Side-chain changes in a minibinder against Regulator of G protein signaling 4

The starting design was a 64-residue helical minibinder modelled against Regulator of G protein signaling 4 from a cartilaginous fish.

Target sequence: MCRGLAALPATCLKSAKDIKHRLGFLLPKPEAPCDQNSTYNKKDKNGAAQRLCYEEIKKWSETLEKLLSNRYGLAAFTEFLQSEYSEENIEFWLACEDYKKVKSPVKLAAKARKIYDEYIATQSPKEVNLESLTMEETKKNILKPTPSCFNEAQSKIYSLMQKDSYPRFLKSKIYLDLISQASSNSPRSHA

Starting design: LDLEAFEAGQQLTERALQILKDIADEYGSKGELSSDDRMIIPSGLQRARQMFAAAKEQFQKALQ

Folding the sequences together gives this model.
Amino acid sequence: MCRGLAALPATCLKSAKDIKHRLGFLLPKPEAPCDQNSTYNKKDKNGAAQRLCYEEIKKWSETLEKLLSNRYGLAAFTEFLQSEYSEENIEFWLACEDYKKVKSPVKLAAKARKIYDEYIATQSPKEVNLESLTMEETKKNILKPTPSCFNEAQSKIYSLMQKDSYPRFLKSKIYLDLISQASSNSPRSHA
Amino acid sequence: LDLEAFEAGQQLTERALQILKDIADEYGSKGELSSDDRMIIPSGLQRARQMFAAAKEQFQKALQ
Repeated sequence: MCRGLAALPATCLKSAKDIKHRLGFLLPKPEAPCDQNSTYNKKDKNGAAQRLCYEEIKKWSETLEKLLSNRYGLAAFTEFLQSEYSEENIEFWLACEDYKKVKSPVKLAAKARKIYDEYIATQSPKEVNLESLTMEETKKNILKPTPSCFNEAQSKIYSLMQKDSYPRFLKSKIYLDLISQASSNSPRSHA
Repeated sequence: LDLEAFEAGQQLTERALQILKDIADEYGSKGELSSDDRMIIPSGLQRARQMFAAAKEQFQKALQ
């Protein structure tokens, strides 16, 4: 899904309408509303089949953690990073989250090597930007893989996104159109 | 000429140049770089490089 969007940068970066269309399959069902006393429930009757609750989208601006812990927030942020050609950062972060769940030592070692070769090794296909010290420590860690092999690298990439991409996401057309449309469906917009 | 692809290439080029300008403006006269700067600057340069590469692909597409 996300890779297809990255493969077509000009067509994938057209507008916020295109992003909402692609996110539509992630939105709550029409019969499961956001429990809002909002006019958007009336607009749902008038054919607006899907929406994100304004309160949920607003929470995404509070912390990167809140953005990434919501499946729709993660999808929107991933689309934004794809539009900036920096989706390797969120892909690496997610791969590290999955790596921590691996229980088999053989599979742990195999996955550690795959993550390193894809995201960390110099001139790797999706190299993330790490300082030399962190790269060296991670290279050493994968020689005897543990669930914590990538924790420092992952923390550094999270901090990079938090200080760089995340502020830009909050100013992006992707986010602003979502919050604006959700706001127009709030009780205040109905007045 | 495929005008949609050509315009997409132009927009990617402009975005990449803007990243370079922003880096030069913010960091060009800075004496010492922080730990954050040392991660942010290379990340921005990598984004610009990939936008230039994508622009090249769009210009090639426009000529087909």

The binder's second helix made most of the interface. Its D36, M39 and I40 lay against the target's K156, L160, K163 and D164, and its Q46 reached the target's E127–E131 loop. Further along, binder residues R47, Q50, M51 and A54 gathered around the target's E84–S86, joined by L12 and R15 from the first helix, which met Y85 and S83. All structures and all shifts in binding described here were computed, not measured. Each round altered the incumbent, the best design up to that point.

Round 1 combined R47M and M51I. The binder's R47 had formed a salt bridge with the target's E84 and touched S86, close to the like-charged R168, while M51 had rested on E84 and Y85. The variant was far less likely to bind, by the model, and could not be placed reliably. Losing the charge pair or putting a branched side chain beside Y85 could each have contributed.

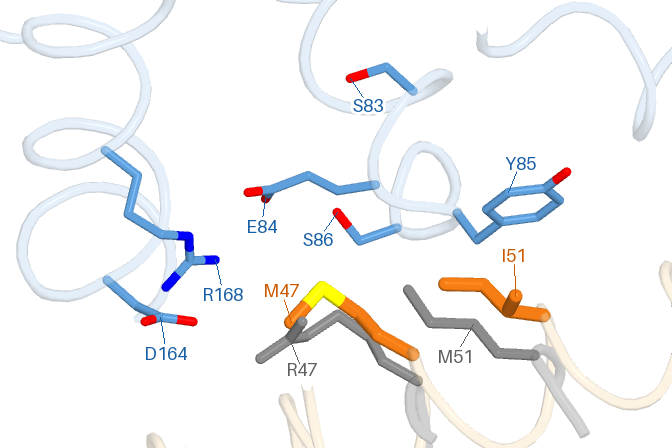
R47M and M51I near target E84, Y85 and S86, with old side chains gray, new ones orange and target residues blue. Only one of the repeated predictions is pictured each time, with dashes for its possible hydrogen bonds; the text follows the consensus of the predictions, so the two can differ.

Round 2 introduced I19V, E26R and Q46K. Of the old residues only Q46 had steadily contacted the target, hydrogen-bonding to N129 and the backbone of E127. This design came out ahead in the prediction and became the incumbent, carrying all three changes forward. K46 kept the E127 bond and formed a salt bridge with target E88, while the binder's P42 backbone now bonded to N129. V19 and R26 stayed out of contact, so the new charge pair was the likeliest, though not an isolated, cause.

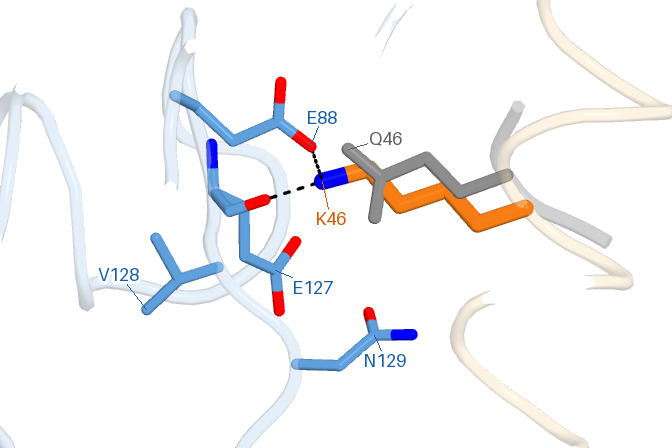
Q46K with target E88, E127, V128 and N129.

In round 3 the changes were L12Q, R15F and Q50I. L12 and Q50 had leaned on target Y85, and R15 had hydrogen-bonded to the backbone of target S83. The set was predicted to be severely damaging. The binder moved, with Q12 and F15 meeting the target's A10 and P9. Q12 and I50 still reached Y85, but A54 did not. Phenylalanine cannot supply arginine's side-chain hydrogen bond, which may have loosened the first helix.

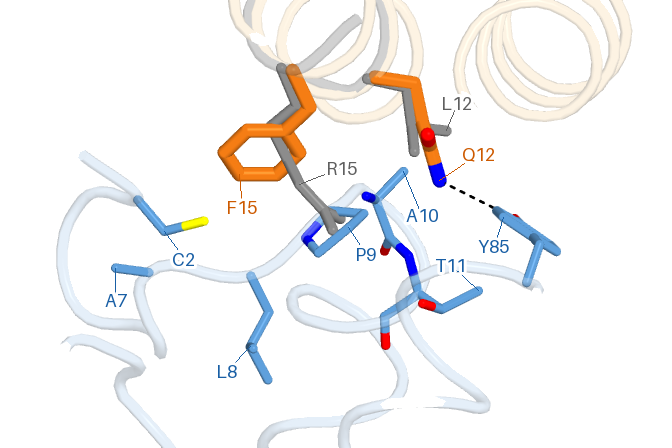
R15F and L12Q near target P9, A10 and Y85, with the old binder laid onto the new pose.

Round 4 tested I40S, S43I and R47S. I40 had covered target L160 and D164, S43 had touched L160, and R47 had paired with E84. The variant fell far behind in the prediction, with no dependable placement. It plausibly lost nonpolar cover and a charge pair while crowding the space at position 43.

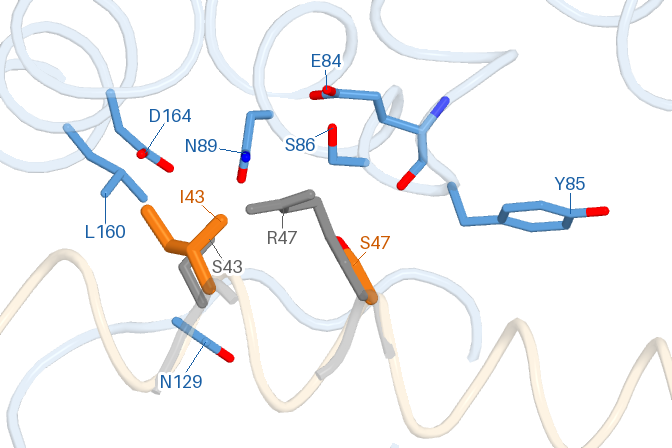
R47S and S43I near target E84, S86, N129 and L160, laid onto the earlier design's pose.

Round 5 brought R47K, Q50M and A54D, replacing the partner of target E84 and two neighbors of Y85. Together they were predicted to destabilize the complex strongly. K47 kept the salt bridge but lost S86, M50 stayed on Y85, and D54 hydrogen-bonded to it. The binder shifted, and its M51 left E84. Lysine may be an incomplete substitute for arginine's broad tip, and aspartate may be ill suited to an aromatic surface near acidic residues.

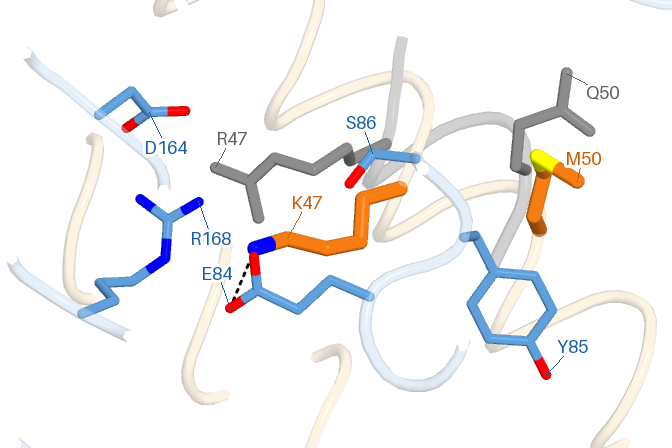
R47K and Q50M with target E84, Y85, S86 and R168.

Round 6 paired R15A with M51L, at residues that had bonded to the target's S83 backbone and rested on E84 and Y85, respectively. By the model, binding became much less likely. In an altered pose, A15 had no lasting contact and L51 touched only Y85. Both shorter side chains appeared to lack the reach of the originals.

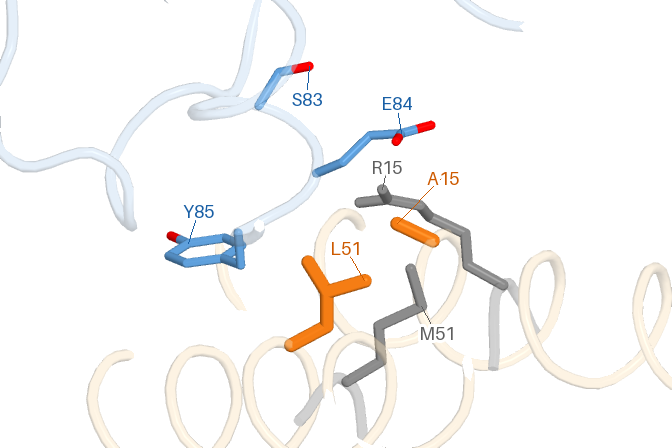
M51L and R15A with target S83, E84 and Y85.

The changes in round 7 were E4F, M39V and A54Y. E4 had been off the interface, M39 had lain on target K156 and L160, and A54 on Y85. The prediction put this design far behind. V39 exchanged K156 for N129 and E131, F4 made no steady contact, and Y54 reached beyond Y85 to the target's L8 and C12 as the binder moved. The added contacts may have reflected displacement by a bulky ring more than a better fit.

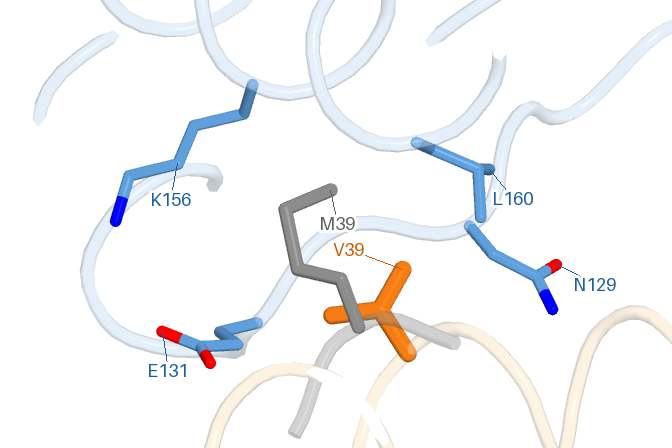
M39V with target N129, E131, K156 and L160.

Round 8 applied E4Q, S43K and R47H. E4 had no regular partner, S43 had sat against target L160, and R47 against E84 and S86. The combination was predicted to be highly damaging, and the model settled on no trustworthy arrangement. Histidine is shorter than arginine and mostly uncharged, and lysine probably needed more room than serine's site offered.

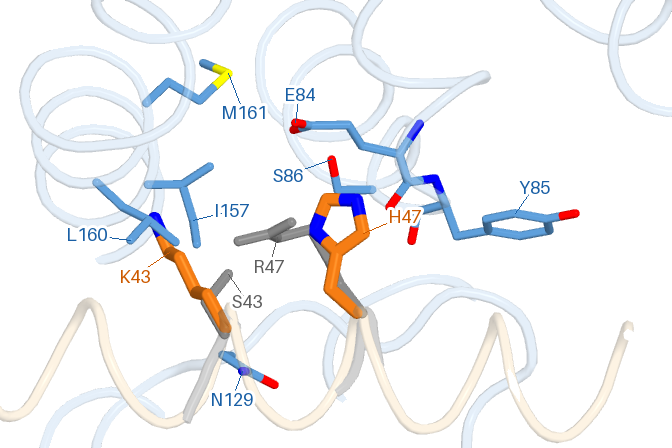
R47H and S43K near target E84, S86, N129 and L160, laid onto the earlier design's pose.

In round 9, E4Y accompanied M51Q and A54L. E4 had been clear of the target, whereas M51 and A54 had both touched Y85, and M51 also E84. This variant was much less likely to bind, by the model, and its position was uncertain. Greater polarity at 51 and greater bulk at 54 may have spoiled the fit around the tyrosine.

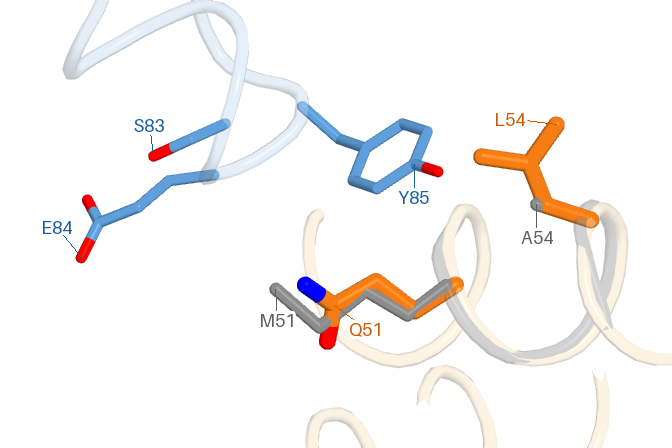
M51Q and A54L near target S83, E84 and Y85, laid onto the earlier design's pose.

Round 10 joined E4Y, again away from the interface, to L12K and S43R, whose old residues had touched target Y85 and L160, respectively. A large destabilization of the complex was predicted. No convincing placement emerged, perhaps because long, charged side chains now faced two largely nonpolar ones.

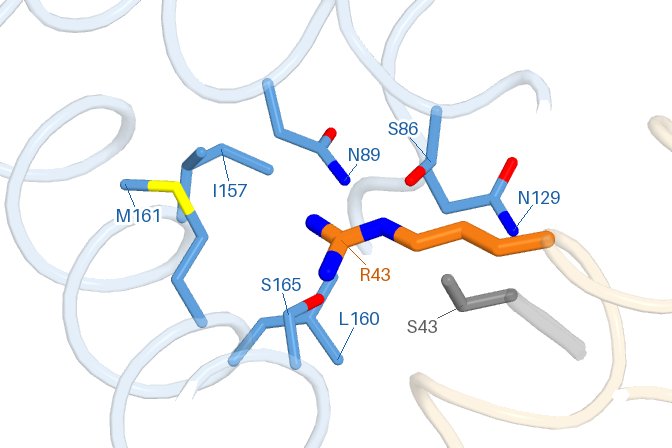
S43R near target N89, N129 and L160, laid onto the earlier design's pose.

Round 11 made I40Y and A54L. I40 had contacted target L160 and D164, and A54 had contacted Y85. The design came out well behind the incumbent in the prediction, by a large margin. Y40 kept L160 but traded D164 for K163, against which the binder's D36 no longer rested. L54 remained on Y85. Either enlarged side chain could have disturbed a close fit.

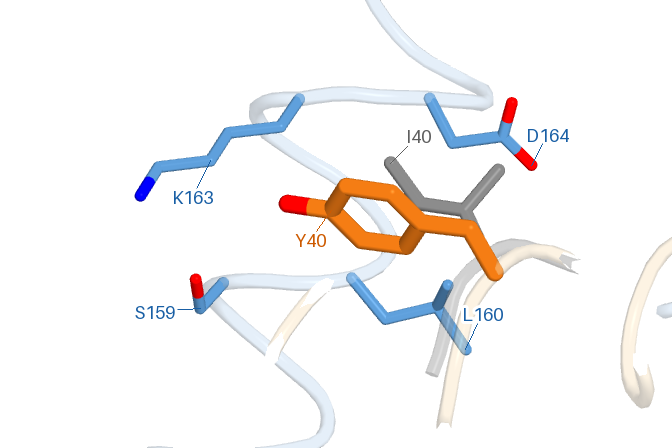
I40Y with target S159, L160, K163 and D164.

Round 12 comprised E7T, R15D and M51L. E7 had no steady contact, R15 had bonded to the target's S83 backbone, and M51 had spanned E84 and Y85. These changes were predicted to be very damaging. T7 and D15 found no partner, L51 held only Y85, and the displaced binder lost its L12 contact with Y85 and its K46 bond to E127. As in round 6, positions 15 and 51 changed together, so their effects could not be separated.

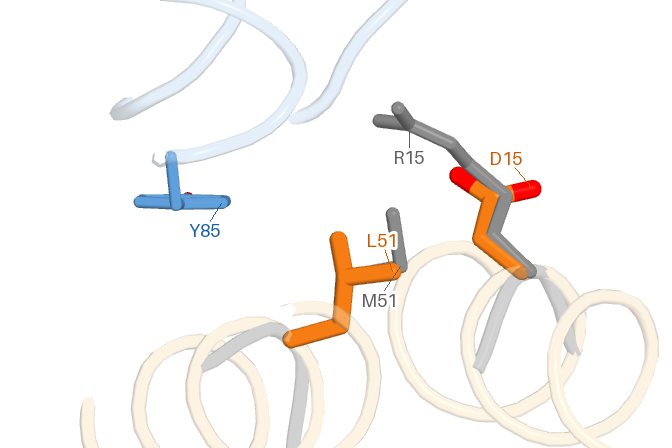
M51L and R15D near target Y85, with the old binder laid onto the new pose.

Round 13 combined M39L and Q50K. M39 had rested on target K156 and L160, and Q50 on Y85. The pair was predicted to be advantageous, and both were carried into a new incumbent. L39 touched L130 and K156. K50 stayed against Y85, hydrogen-bonded to its backbone and formed a salt bridge with E88. The binder's K46 took over the N129 bond from P42, while R47 stayed on E84 without a steady salt bridge. Lysine probably suited position 50 because its carbon chain could cover the ring while its charged tip reached the acid.

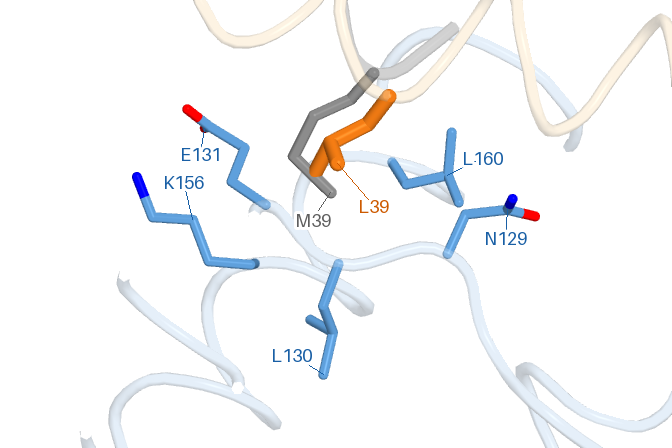
M39L with target N129, L130, E131, K156 and L160.

Round 14 tried L12F, R47K and E57I. L12 had touched target Y85, R47 had lain along E84 and S86, and E57 had no steady contact. The model rated binding far less likely. F12 remained on Y85, I57 made no contact, and K47 formed a salt bridge with E84 but lost S86. Positive charge alone did not seem to reproduce arginine's fit, although the larger residue at 12 may also have mattered.

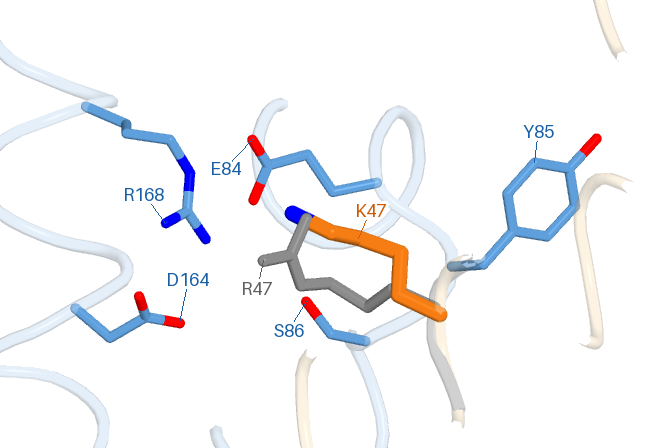
R47K with target E84, Y85, S86 and R168.

In round 15, L39F was paired with P42I. L39 had met target L130 and K156, and P42 had only grazed N129. The variant came out behind in the prediction. F39 touched L130, E131 and L160 and bonded to N129 through its backbone, but lost K156, and I42 remained marginal. The binder's I40 left L160 and its K46 lost N129, suggesting that the ring gained contacts at its neighbors' expense.

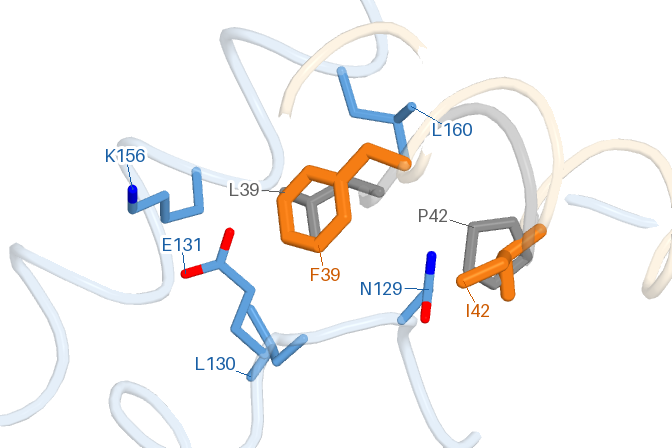
L39F and P42I with target N129, L130, E131, K156 and L160.

Round 16 used L12F, R47S and E57R, where L12 had contacted target Y85, R47 had contacted E84 and S86, and E57 had been free. The changes were predicted to destabilize the complex greatly. F12 kept Y85 and R57 found no partner. S47 hydrogen-bonded to the E84 backbone but was presumably too small to cover the same surface. The binder's L39 also lost L130, and its K46 lost N129.

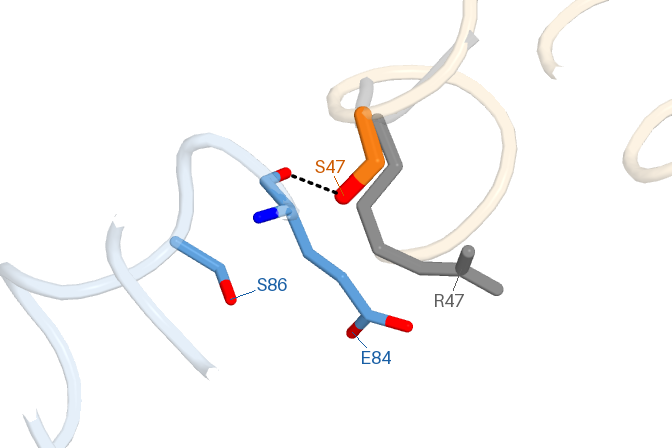
R47S near target E84 and S86, with the old binder laid onto the new pose.

Round 17 introduced R15T, R47Q and Q58T. The arginines had engaged the target's S83 backbone and its E84 and S86, while Q58 had no regular contact. The prediction placed this design far behind. T15 lost the S83 bond, Q47 touched E84 and bonded to its backbone but missed S86, and T58 merely brushed the target's P9. Neither shorter, neutral residue appeared to replace its arginine.

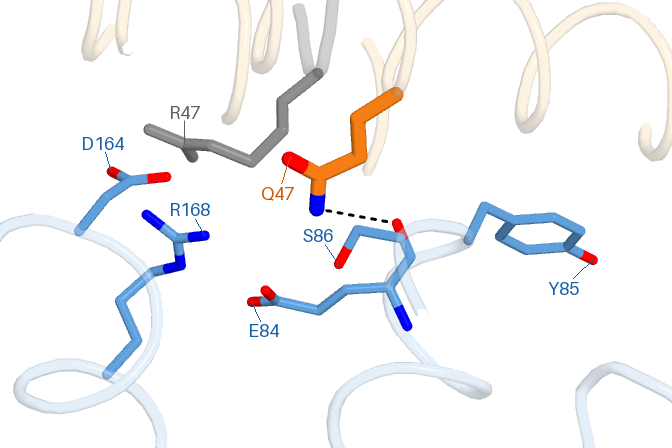
R47Q with target E84, Y85, S86 and R168.

Round 18 combined Q11D, at a position without steady contact, with L39M, where leucine had touched target L130 and K156. The pair was predicted to be tolerated, with essentially no change, and the incumbent was retained. D11 stayed off the interface, and M39 touched L130, E131, K156 and L160. Methionine and leucine thus seemed about equivalent, indirectly pointing to Q50K as the source of the gain in round 13.

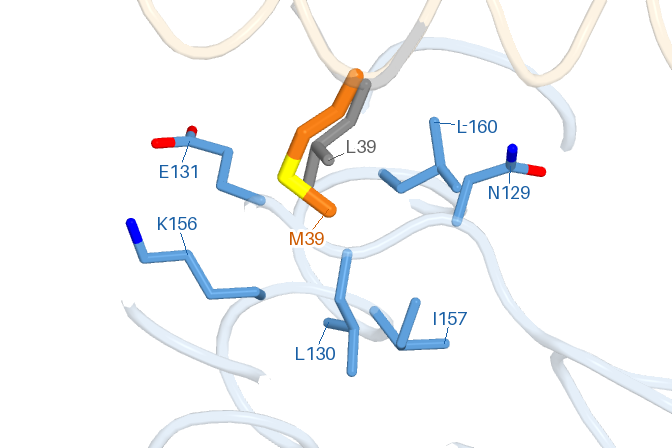
L39M with target L130, E131, K156 and L160.

The best design overall came from round 13 and carried I19V, E26R, M39L, Q46K and Q50K. It was more likely to bind than the starting design, by the model, and its interface was predicted with confidence.

Final design: LDLEAFEAGQQLTERALQVLKDIADRYGSKGELSSDDRLIIPSGLKRARKMFAAAKEQFQKALQ

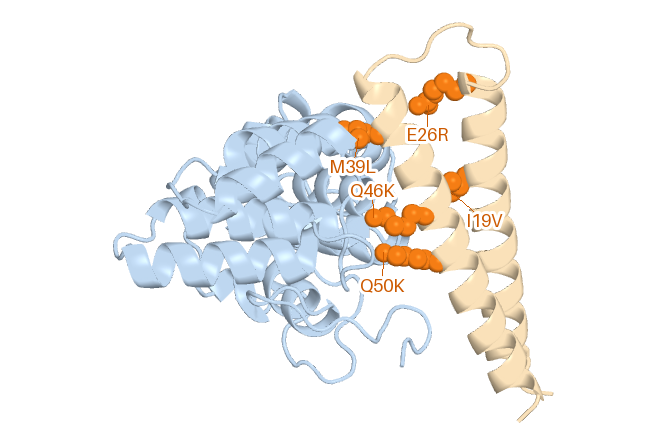
The final complex, with the target pale blue, the binder pale orange and side chains that differ from the start as orange spheres.

Because changes always came in groups, the preferences at individual positions remained inferences. The predictions favored lysines at binder positions 46 and 50, both reaching target E88 while hydrogen-bonding to the target's loops. They favored arginine at 47, along E84 and S86, and at 15, bonded to the S83 backbone; every variant replacing either fell far behind, even with lysine at 47. Around target Y85 they favored leucine at 12, methionine at 51 and a small alanine at 54. Along the target's K156–D164 stretch they favored aspartate at 36 to pair with K163, leucine or methionine at 39, isoleucine at 40 and a small serine at 43. They disfavored variants with larger side chains at 43 or 54, aromatic rings at 12, 39 or 40, or shorter residues in place of the two arginines, even where these made new contacts.